# Reading a nanobody's interface with YbeY, substitution by substitution

The starting design is a 122-residue nanobody modelled against the endoribonuclease YbeY from Moorella thermoacetica. Nothing here has been assayed: the structures and all effects on binding are computed predictions.

Target sequence: MECSINNQQADYPVGEELLSTLNRVLQAAAAAEGVAGEAEVSLTLVDDAAIKELNRTYRGVDAPTDVLSFALEEKGPDEPAYADPGGDKLLGDIIISVPTAVRQAGEYGHSLARELAFLAVHGFLHLLGYDHDTAAGAADMEARQEAILAGVGLRR

Starting nanobody: EVQLVESGGGLVQPGGSLRLSCAASGFAFSRALLAWYRQAPGKGRELVAGINVLDIITYADSVKGRFTISRDNAKNTLYLQMNSLRPEDTAVYYCAAYEYGRGEVLRARTYWGQGTLVTVSS

Co-folded model of the target and the binder:
């Protein structure tokens, strides 16, 4: 899987070690979910102002949030395979607010790296069509997230 | 009704240039993720270039430094400037738009143009 990680915020330092960790986490998530090697995903780190504007524009909520996932439409059984047959598959964009992740890491007693990794996996599973609207769906999604994080050494 | 109409394709010699246009209507162009794809005969459709919801641009490695994607929100038009064209760039080029609904799950509805043929040959 091709993974593009972009840092578009300056509120908190994000070094090469943290970016490498996020890449490893997303590659582990892709492997766990059987995502094809030619798939592409984008992760962008932003501030609260940028994610608040996206949240207002696309969800109608004038407030920051921790993560937004802009998923591309999943192909149904009836959709033409030629739309991306054996070529690159763009999965979508994961947008994370670093300031919100910092606050949440403090609240939960986690490192920032652990919190960003969690949000990245959470956003990635949403790109794949998982949701937590049902209790069974939420439990399944949480179990997958924790397994992936444990596999890269980022346990609770 | 959503429409994406590509133009600017044609026959060009190796090393030449072409500019593709994609005129869009019927959706919120300025809030969509926009992309160019291409499909060579007998091959899969591949991403050439994209502009995401944060205006971050992505290029396929095969076209980096030669192709430039841009958008004009006032004209609802997506462009692809193709320089230093090679025979392997021969393909049908498709405009794609991924429209995100308001107040819903952020999952795009995909629209495709009908394509414009680019042939790079001596």
């Amino acid at each position: 899987m091709e993974c593009s990680i972009n840092n578009q915020q300056a509120d908190y330092p994000v070094g090469e070690e943290l970016l490498s960790t996020l890449n490893r986490v997303l590659q582990a998530a892709a492997a766990a979910e059987g995502v094809a090697g030619e798939a592409e995903v984008s992760l962008t780190l932003v501030d609260d102002a940028a994610i608040k504007e996206l949240n207002r524009t696309y969800r109608g909520v004038d407030a920051p949030t921790d993560v937004l996932s802009f998923a591309l439409e999943e192909k149904g059984p009836d959709e033409p395979a030629y739309a991306d047959p054996g070529g690159d598959k763009l999965l979508g964009d994961i947008i994370i607010s670093v300031p919100t992740a910092v606050r949440q890491a403090g609240e939960y007693g986690h490192s920032l790296a652990r919190e960003l990794a969690f949000l990245a996996v959470h956003g990635f599973l949403h790109l794949l069509g998982y949701d937590h609207d049902t209790a069974a769906g939420a439990a399944d999604m949480e179990a997958r997230q924790e397994a992936i994080l444990a596999g890269v050494g980022l346990r609770r | 009704e959503v429409q994406l109409v590509e133009s600017g394709g044609g026959l060009v010699q190796p090393g030449g240039s072409l500019r593709l246009s994609c005129a869009a209507s019927g959706f919120a162009f300025s809030r969509a993720l926009l992309a160019w794809y291409r499909q060579a005969p007998g091959k899969g459709r591949e991403l050439v270039a994209g502009i995401n919801v944060l205006d971050i641009i992505t290029y396929a490695d095969s076209v980096k430094g030669r192709f430039t994607i841009s958008r004009d929100n006032a004209k609802n038009t997506l462009y692809l400037q193709m320089n230093s064209l090679r025979p392997e760039d021969t393909a049908v080029y498709y405009c794609a738009a991924y429209e995100y609904g308001r107040g819903e799950v952020l999952r795009a509805r995909t629209y495709w143009g009908q394509g414009t043929l680019v042939t790079v040959s001596s």

Residues are numbered sequentially along each chain, without an antibody numbering scheme.

All three binding loops, the CDRs, reach the target. In CDR1, Arg31 lies against the target's helical Thr57 and Tyr58. In CDR2, Asn52 hydrogen-bonds to target Asp93 and Val53 meets target Tyr58 and Phe70, while the binder's Leu54 and Ile56 cover a patch around target Thr44.

In CDR3, Tyr100 and Leu106 also press against target Tyr58 and Phe70, and Tyr98 rests on target Leu72. The backbones of binder Leu106 and Ala108 pair with that of target Ala71, a strand residue.

Each mutant is built on, and compared with, the best design so far, called the reference. At the outset, that is the starting design.

## Arginine 109 to lysine

Binder Arg109, in CDR3, only grazes target Glu73. The substitution is predicted to be neutral for binding, and the reference stands. Lys109 makes no lasting contact. Exchanging one positive side chain for another probably matters little at the edge of the interface.

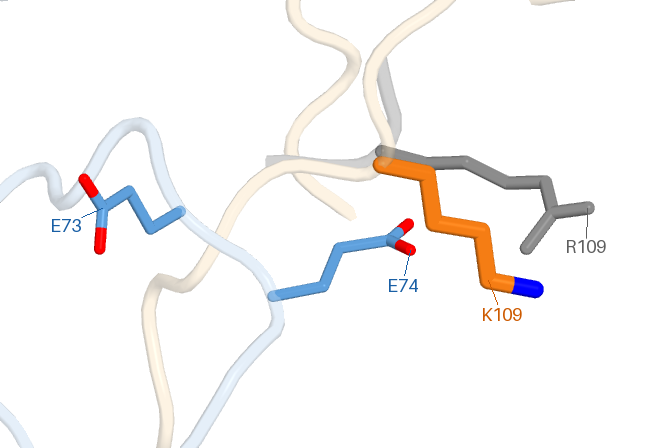
Arginine 109 to lysine near target Glu73 and Glu74, with the old side chain in gray, the new one in orange and target residues in blue. Throughout, dashed lines are the polar contacts of just the one model drawn; the text counts only contacts that most of the models share.

## Tyrosine 100 to arginine

Binder Tyr100 lies against target Tyr58, Phe70 and Ala71, hydrogen-bonding to the backbone of the latter two. After the change to arginine, the binder is expected to bind far more loosely, so tyrosine stays. The mutant cannot be placed reliably on the target. A flexible, charged side chain is presumably a poor substitute for a ring among aromatic neighbours.

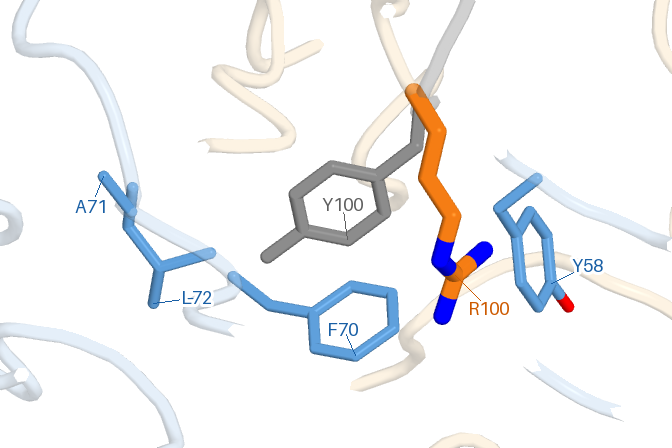
Tyrosine 100 to arginine, with target Tyr58, Phe70, Ala71 and Leu72.

## Glycine 101 to proline

Binder Gly101, in CDR3, just brushes target Tyr58. Against the target, the proline form is predicted to perform better than the reference, and it takes over that role.

Pro101 touches Tyr58 just as lightly. Elsewhere, binder Leu33 now meets target Leu72 and binder Thr110 hydrogen-bonds to that residue's backbone, while binder Arg107 leaves target Glu73. Proline restricts a backbone that glycine leaves free, so it may hold the loop in a shape suited to binding.

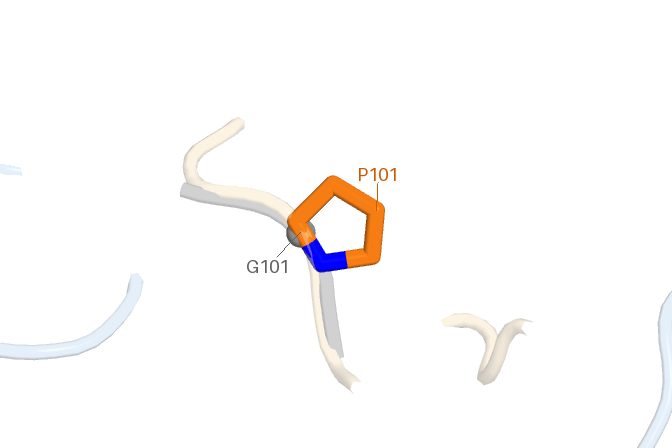
Glycine 101 to proline, with no target residue near enough to be drawn.

## Tyrosine 100 to phenylalanine

In the new reference, binder Tyr100 contacts target Tyr58, Phe70 and Ala71, with a hydrogen bond to the Ala71 backbone. The computed verdict on phenylalanine is stabilizing for binding, and Phe100 is carried forward with Pro101.

The ring now sits against target Tyr58, Phe70 and Leu72. The bond to Ala71 is gone, as is the one from binder Thr110 to target Leu72. This largely nonpolar site seems to value the ring above the hydroxyl, whose hydrogen bond may not repay the cost of leaving water.

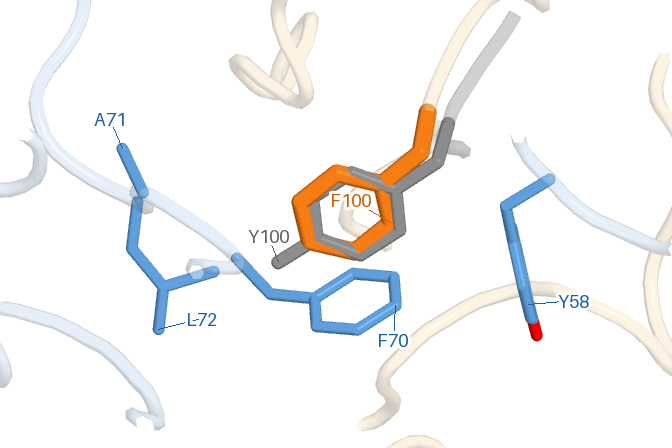
Tyrosine 100 to phenylalanine, with target Tyr58, Phe70, Ala71 and Leu72.

## Arginine 31 to leucine and leucine 106 to alanine

Binder Arg31 touches target Thr57 and Tyr58, with a backbone hydrogen bond to Tyr58. Binder Leu106 nestles among target Tyr58, Arg59, Leu68 and Phe70 and pairs with the Ala71 backbone. After both substitutions, the binder is predicted to bind more loosely, and the pair is set aside.

Leu31 reproduces the arginine's contacts. Ala106 keeps its backbone bond but otherwise reaches only Phe70. Lost packing at 106 is the likelier cause, though this mutant alone cannot separate the two changes.

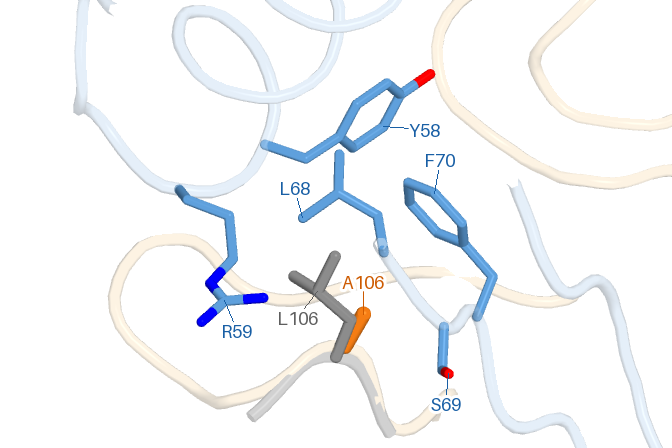
Leucine 106 to alanine, with target Tyr58, Arg59, Leu68 and Phe70.

## Valine 53 to serine and phenylalanine 100 to tyrosine

Binder Val53 and Phe100 share target Tyr58 and Phe70, and Phe100 also reaches Leu72. The serine and tyrosine form is predicted to perform far worse than the reference and is dropped.

No dependable bound arrangement emerges. The earlier reference with Tyr100 and Pro101 differs from this mutant only at 53 and did sit on the target. That points to the serine, probably too small and polar for the aromatic patch.

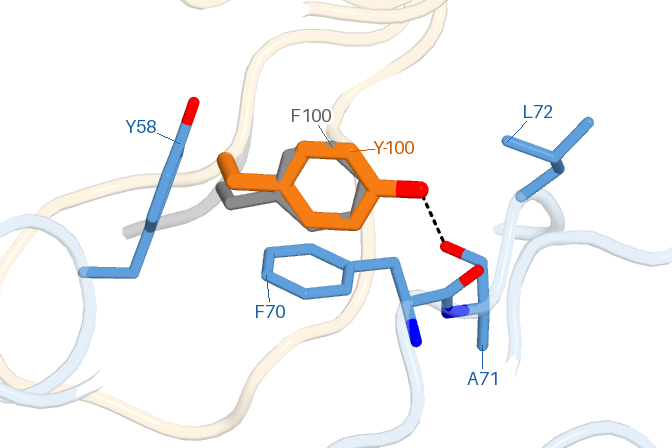
Phenylalanine 100 to tyrosine, with target Tyr58, Phe70, Ala71 and Leu72.

## Phenylalanine 100 to aspartate and alanine 108 to valine

Binder Phe100 lies on target Tyr58, Phe70 and Leu72, while binder Ala108 touches Leu72 and pairs with the Ala71 backbone. Together the substitutions are computed to be strongly destabilizing for binding, and neither is kept.

The placement is too uncertain to read contacts from. Burying aspartate's charge would be costly, and valine might crowd the paired backbones, but their shares of the loss are unknown.

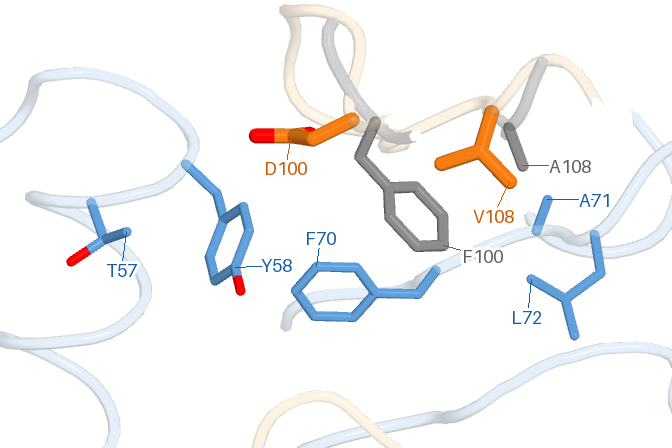
Phenylalanine 100 to aspartate and alanine 108 to valine, with target Tyr58, Phe70, Ala71 and Leu72.

## Glycine 103 to phenylalanine

In the reference, Gly103 of CDR3 skims target Tyr58 and Arg59. With phenylalanine there, the binder is expected to bind much more loosely, so glycine remains.

Phe103 lies against target Arg59 and Gly60 and forms a backbone hydrogen bond with Tyr58. The binder's framework Arg45 gains a backbone bond with target Asp88, while binder Arg31 loses target Thr57. These contacts do not explain so large a loss. Possibly the loop needs a backbone geometry that glycine adopts more easily.

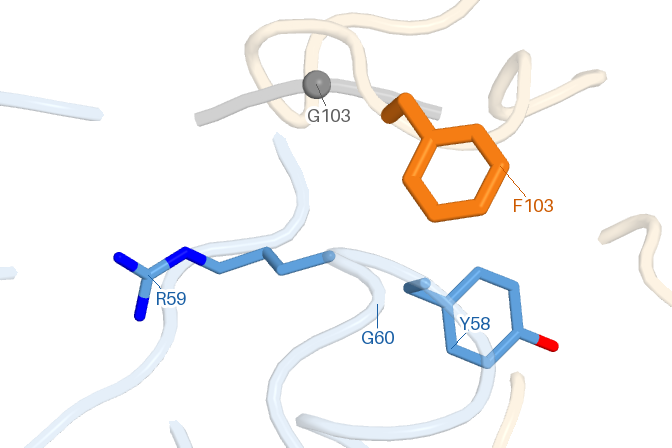
Glycine 103 to phenylalanine, with target Tyr58, Arg59 and Gly60.

## Tyrosine 98 to tryptophan and threonine 110 to lysine

In CDR3, Tyr98 rests on target Leu72, and Thr110 contacts target Glu74, including through a backbone hydrogen bond. The doubly substituted form is modelled as performing worse than the reference, which stays.

Trp98 keeps Leu72 and adds a hydrogen bond to its backbone. Lys110 retains the bond to Glu74 but shifts its packing to target Glu79, forming a salt bridge. The added bonds leave the result unexplained, and neither substitution can be singled out. In general, an exposed salt bridge earns little because water competes for both charges.

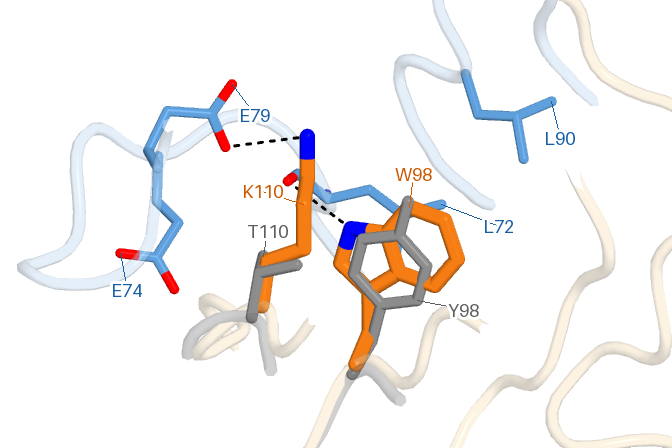
Tyrosine 98 to tryptophan and threonine 110 to lysine, with target Leu72, Glu74, Glu79 and Leu90.

## Arginine 31 to leucine

Binder Arg31, which leans on target Thr57 and Tyr58, now changes alone. The predicted verdict is neutral for binding, leaving the reference in place. Leu31 preserves both the packing and the backbone hydrogen bond to Tyr58. The loss seen when it accompanied alanine 106 can therefore reasonably be assigned to the alanine.

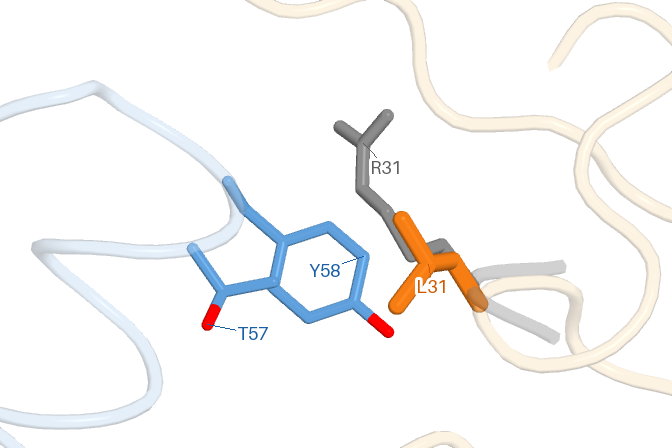
Arginine 31 to leucine, with target Thr57 and Tyr58.

## Arginine 31 to leucine and leucine 106 to glycine

Binder Arg31 borders target Thr57 and Tyr58, and binder Leu106 spans target Tyr58, Arg59, Leu68 and Phe70. After these substitutions, predicted binding is far looser, and the mutant is discarded.

Leu31 behaves as before, but Gly106 hardly reaches the target and loses the backbone bond with Ala71. Binder Arg107 lets go of target Ala71 and His126, although binder Val105 picks up target Arg59. Glycine probably both empties the site and loosens the surrounding backbone.

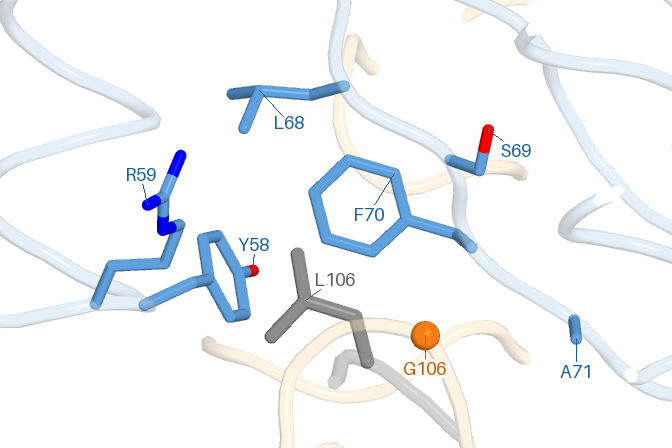
Leucine 106 to glycine, with target Tyr58, Arg59, Phe70 and Ala71.

## Arginine 31 to lysine

Here binder Arg31, beside target Thr57 and Tyr58, gives way to another positive residue. The lysine form is predicted to perform on a par with the reference and is not adopted. Lys31 makes the same contacts, suggesting that the position works through its backbone and some undemanding packing.

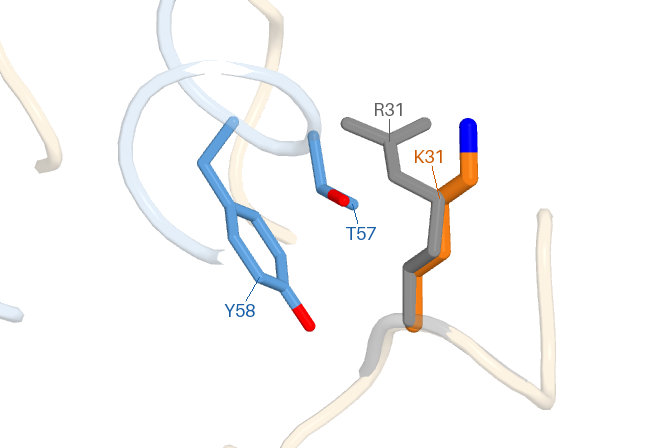
Arginine 31 to lysine, with target Thr57 and Tyr58.

## Threonine 58 to asparagine

The binder's own Thr58, in CDR2, has no persistent contact with the target. Asparagine is computed to be neutral for binding, and the reference is unchanged. Asn58 only brushes target Glu40, apparently too lightly to matter.

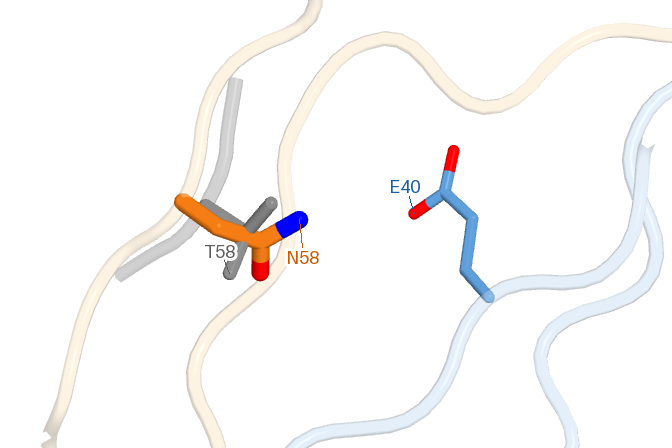
Binder threonine 58 to asparagine, with target Glu40.

## Leucine 33 to serine

Binder Leu33, in CDR1, touches target Leu72. After the change to serine, the binder is expected to bind about as before, and leucine stays. Ser33 loses the contact, which may be dispensable because binder Tyr98, Phe100 and Ala108 also cover Leu72.

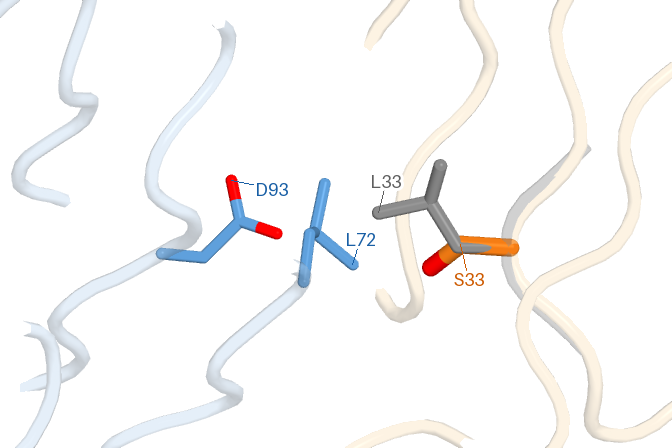
Leucine 33 to serine, with target Leu72 and Asp93.

## Phenylalanine 100 to threonine and leucine 106 to isoleucine

Binder Phe100 and Leu106 both bear on target Tyr58 and Phe70. The threonine and isoleucine form is predicted to perform far worse than the reference and goes no further.

Its position on the target is unresolved. Losing the ring at 100 fits the arginine and aspartate results, but isoleucine branches closer to the backbone than leucine and could also contribute.

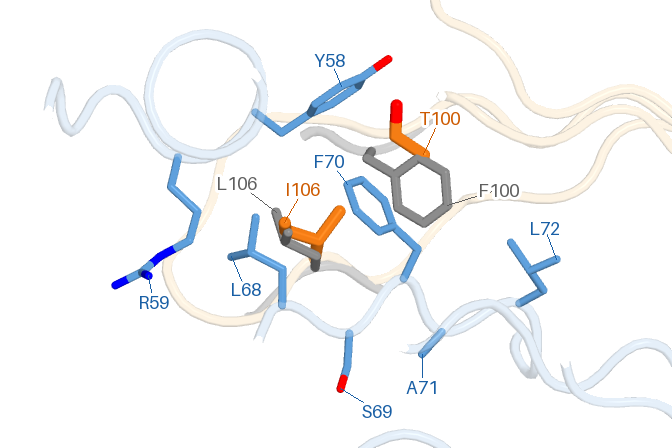
Phenylalanine 100 to threonine and leucine 106 to isoleucine, with target Tyr58, Arg59, Phe70 and Leu72.

## Tyrosine 98 to alanine

Binder Tyr98 lies against target Leu72. Shortening it to alanine is predicted to be strongly destabilizing for binding, so tyrosine is retained.

Ala98 scarcely reaches Leu72, and binder Ala108 also loses that contact. Binder Asn52 parts from target Asp93. New contacts from binder Val53 to target Leu54 and from binder Ala108 to the target's Glu73 backbone evidently do not compensate. The tyrosine may brace the wider interface as well as covering Leu72.

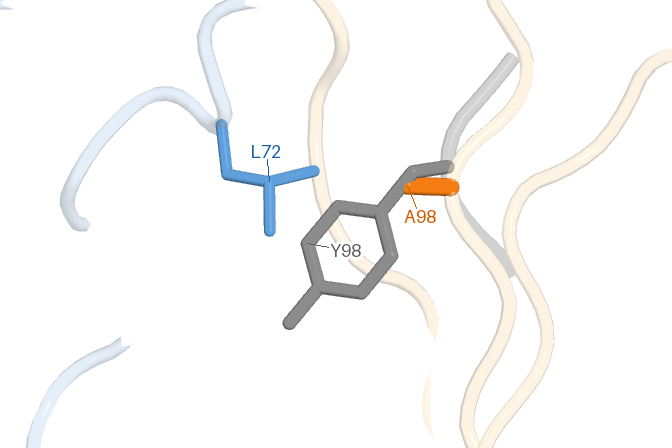
Tyrosine 98 to alanine, with target Leu72.

## Arginine 31 to histidine and leucine 106 to serine

Binder Arg31 meets target Thr57 and Tyr58, while binder Leu106 fills the space by target Tyr58, Arg59, Leu68 and Phe70. After both changes, modelled binding is looser, and the reference holds.

His31 keeps the usual contacts. Ser106 preserves the backbone pairing with target Ala71 and hydrogen-bonds to Arg59, but gives up leucine's packing. That trade is the probable cause, although histidine is not tested alone.

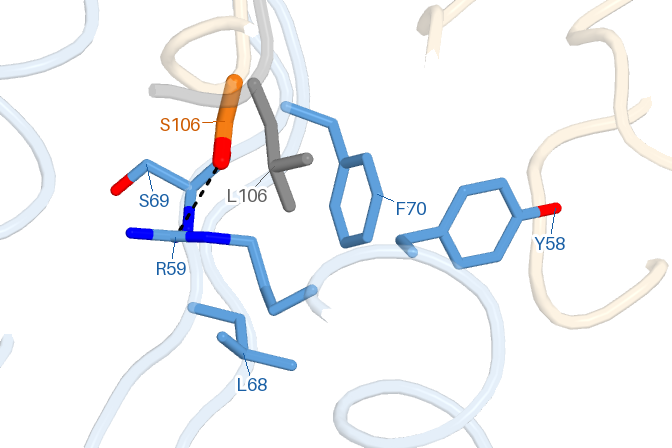
Leucine 106 to serine, with target Tyr58, Arg59, Leu68 and Phe70.

## Arginine 31 to leucine and arginine 102 to proline

Binder Arg31 sits on target Thr57 and Tyr58, and Arg102 of CDR3 lies against target Arg59 and Gly60. The leucine and proline form is predicted to perform better than the reference, and both substitutions are kept.

Leu31 holds the same contacts, Pro102 only grazes target Tyr58, and binder Arg107 loses its hydrogen bond to the target's His126 backbone. Since Leu31 alone is neutral, the proline probably supplies the gain, though no added contact accounts for it. It may stiffen the loop further, or relieve repulsion between binder Arg102 and target Arg59.

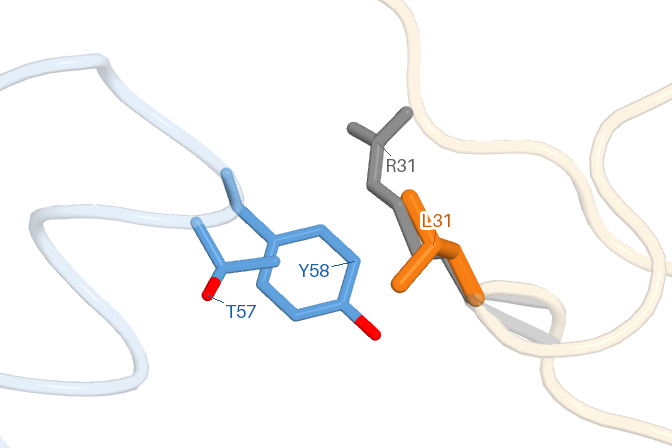
Arginine 31 to leucine in the double mutant, with target Thr57 and Tyr58.

## The resulting design

The best design of the series carries Leu31, Phe100, Pro101 and Pro102. It is predicted to bind far better than the starting design, and its interface is modelled with confidence.

Final nanobody: EVQLVESGGGLVQPGGSLRLSCAASGFAFSLALLAWYRQAPGKGRELVAGINVLDIITYADSVKGRFTISRDNAKNTLYLQMNSLRPEDTAVYYCAAYEFPPGEVLRARTYWGQGTLVTVSS

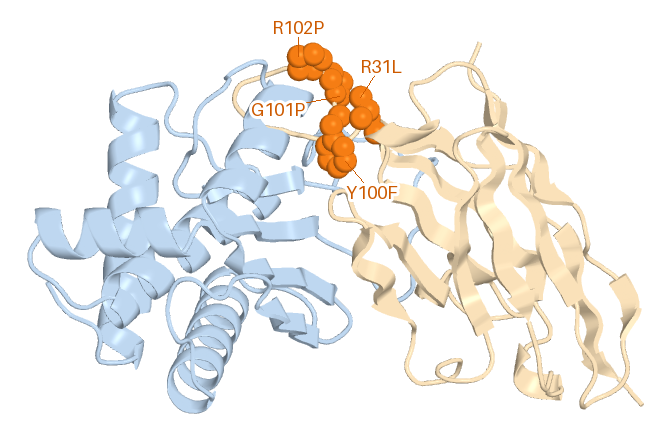
The whole final complex, with the target in pale blue, the binder in pale orange and side chains that differ from the start as orange spheres.

## What YbeY wants from a binder

The predictions favor nonpolar cover over target Tyr58, Phe70 and Leu72, together with backbone pairing to target Ala71. On the binder, that means an aromatic ring at 100, preferably phenylalanine, along with tyrosine at 98, leucine at 106 and valine at 53. Binder Asn52, Leu54 and Ile56 also sit in the final interface, but their preferences are untested.

Loop shape appears to matter too: the predictions favor proline at binder positions 101 and 102, and glycine over phenylalanine at 103. Position 31 accepts arginine, lysine or leucine, and positions 33, 58 and 109 tolerate the substitutions tried.

The changes to avoid are replacing the ring at 100 with a charged or small polar side chain, shrinking 98 or 106, putting serine at 53 and adding bulk at 103. In these predictions, an extra hydrogen bond or salt bridge is no dependable substitute for close nonpolar packing.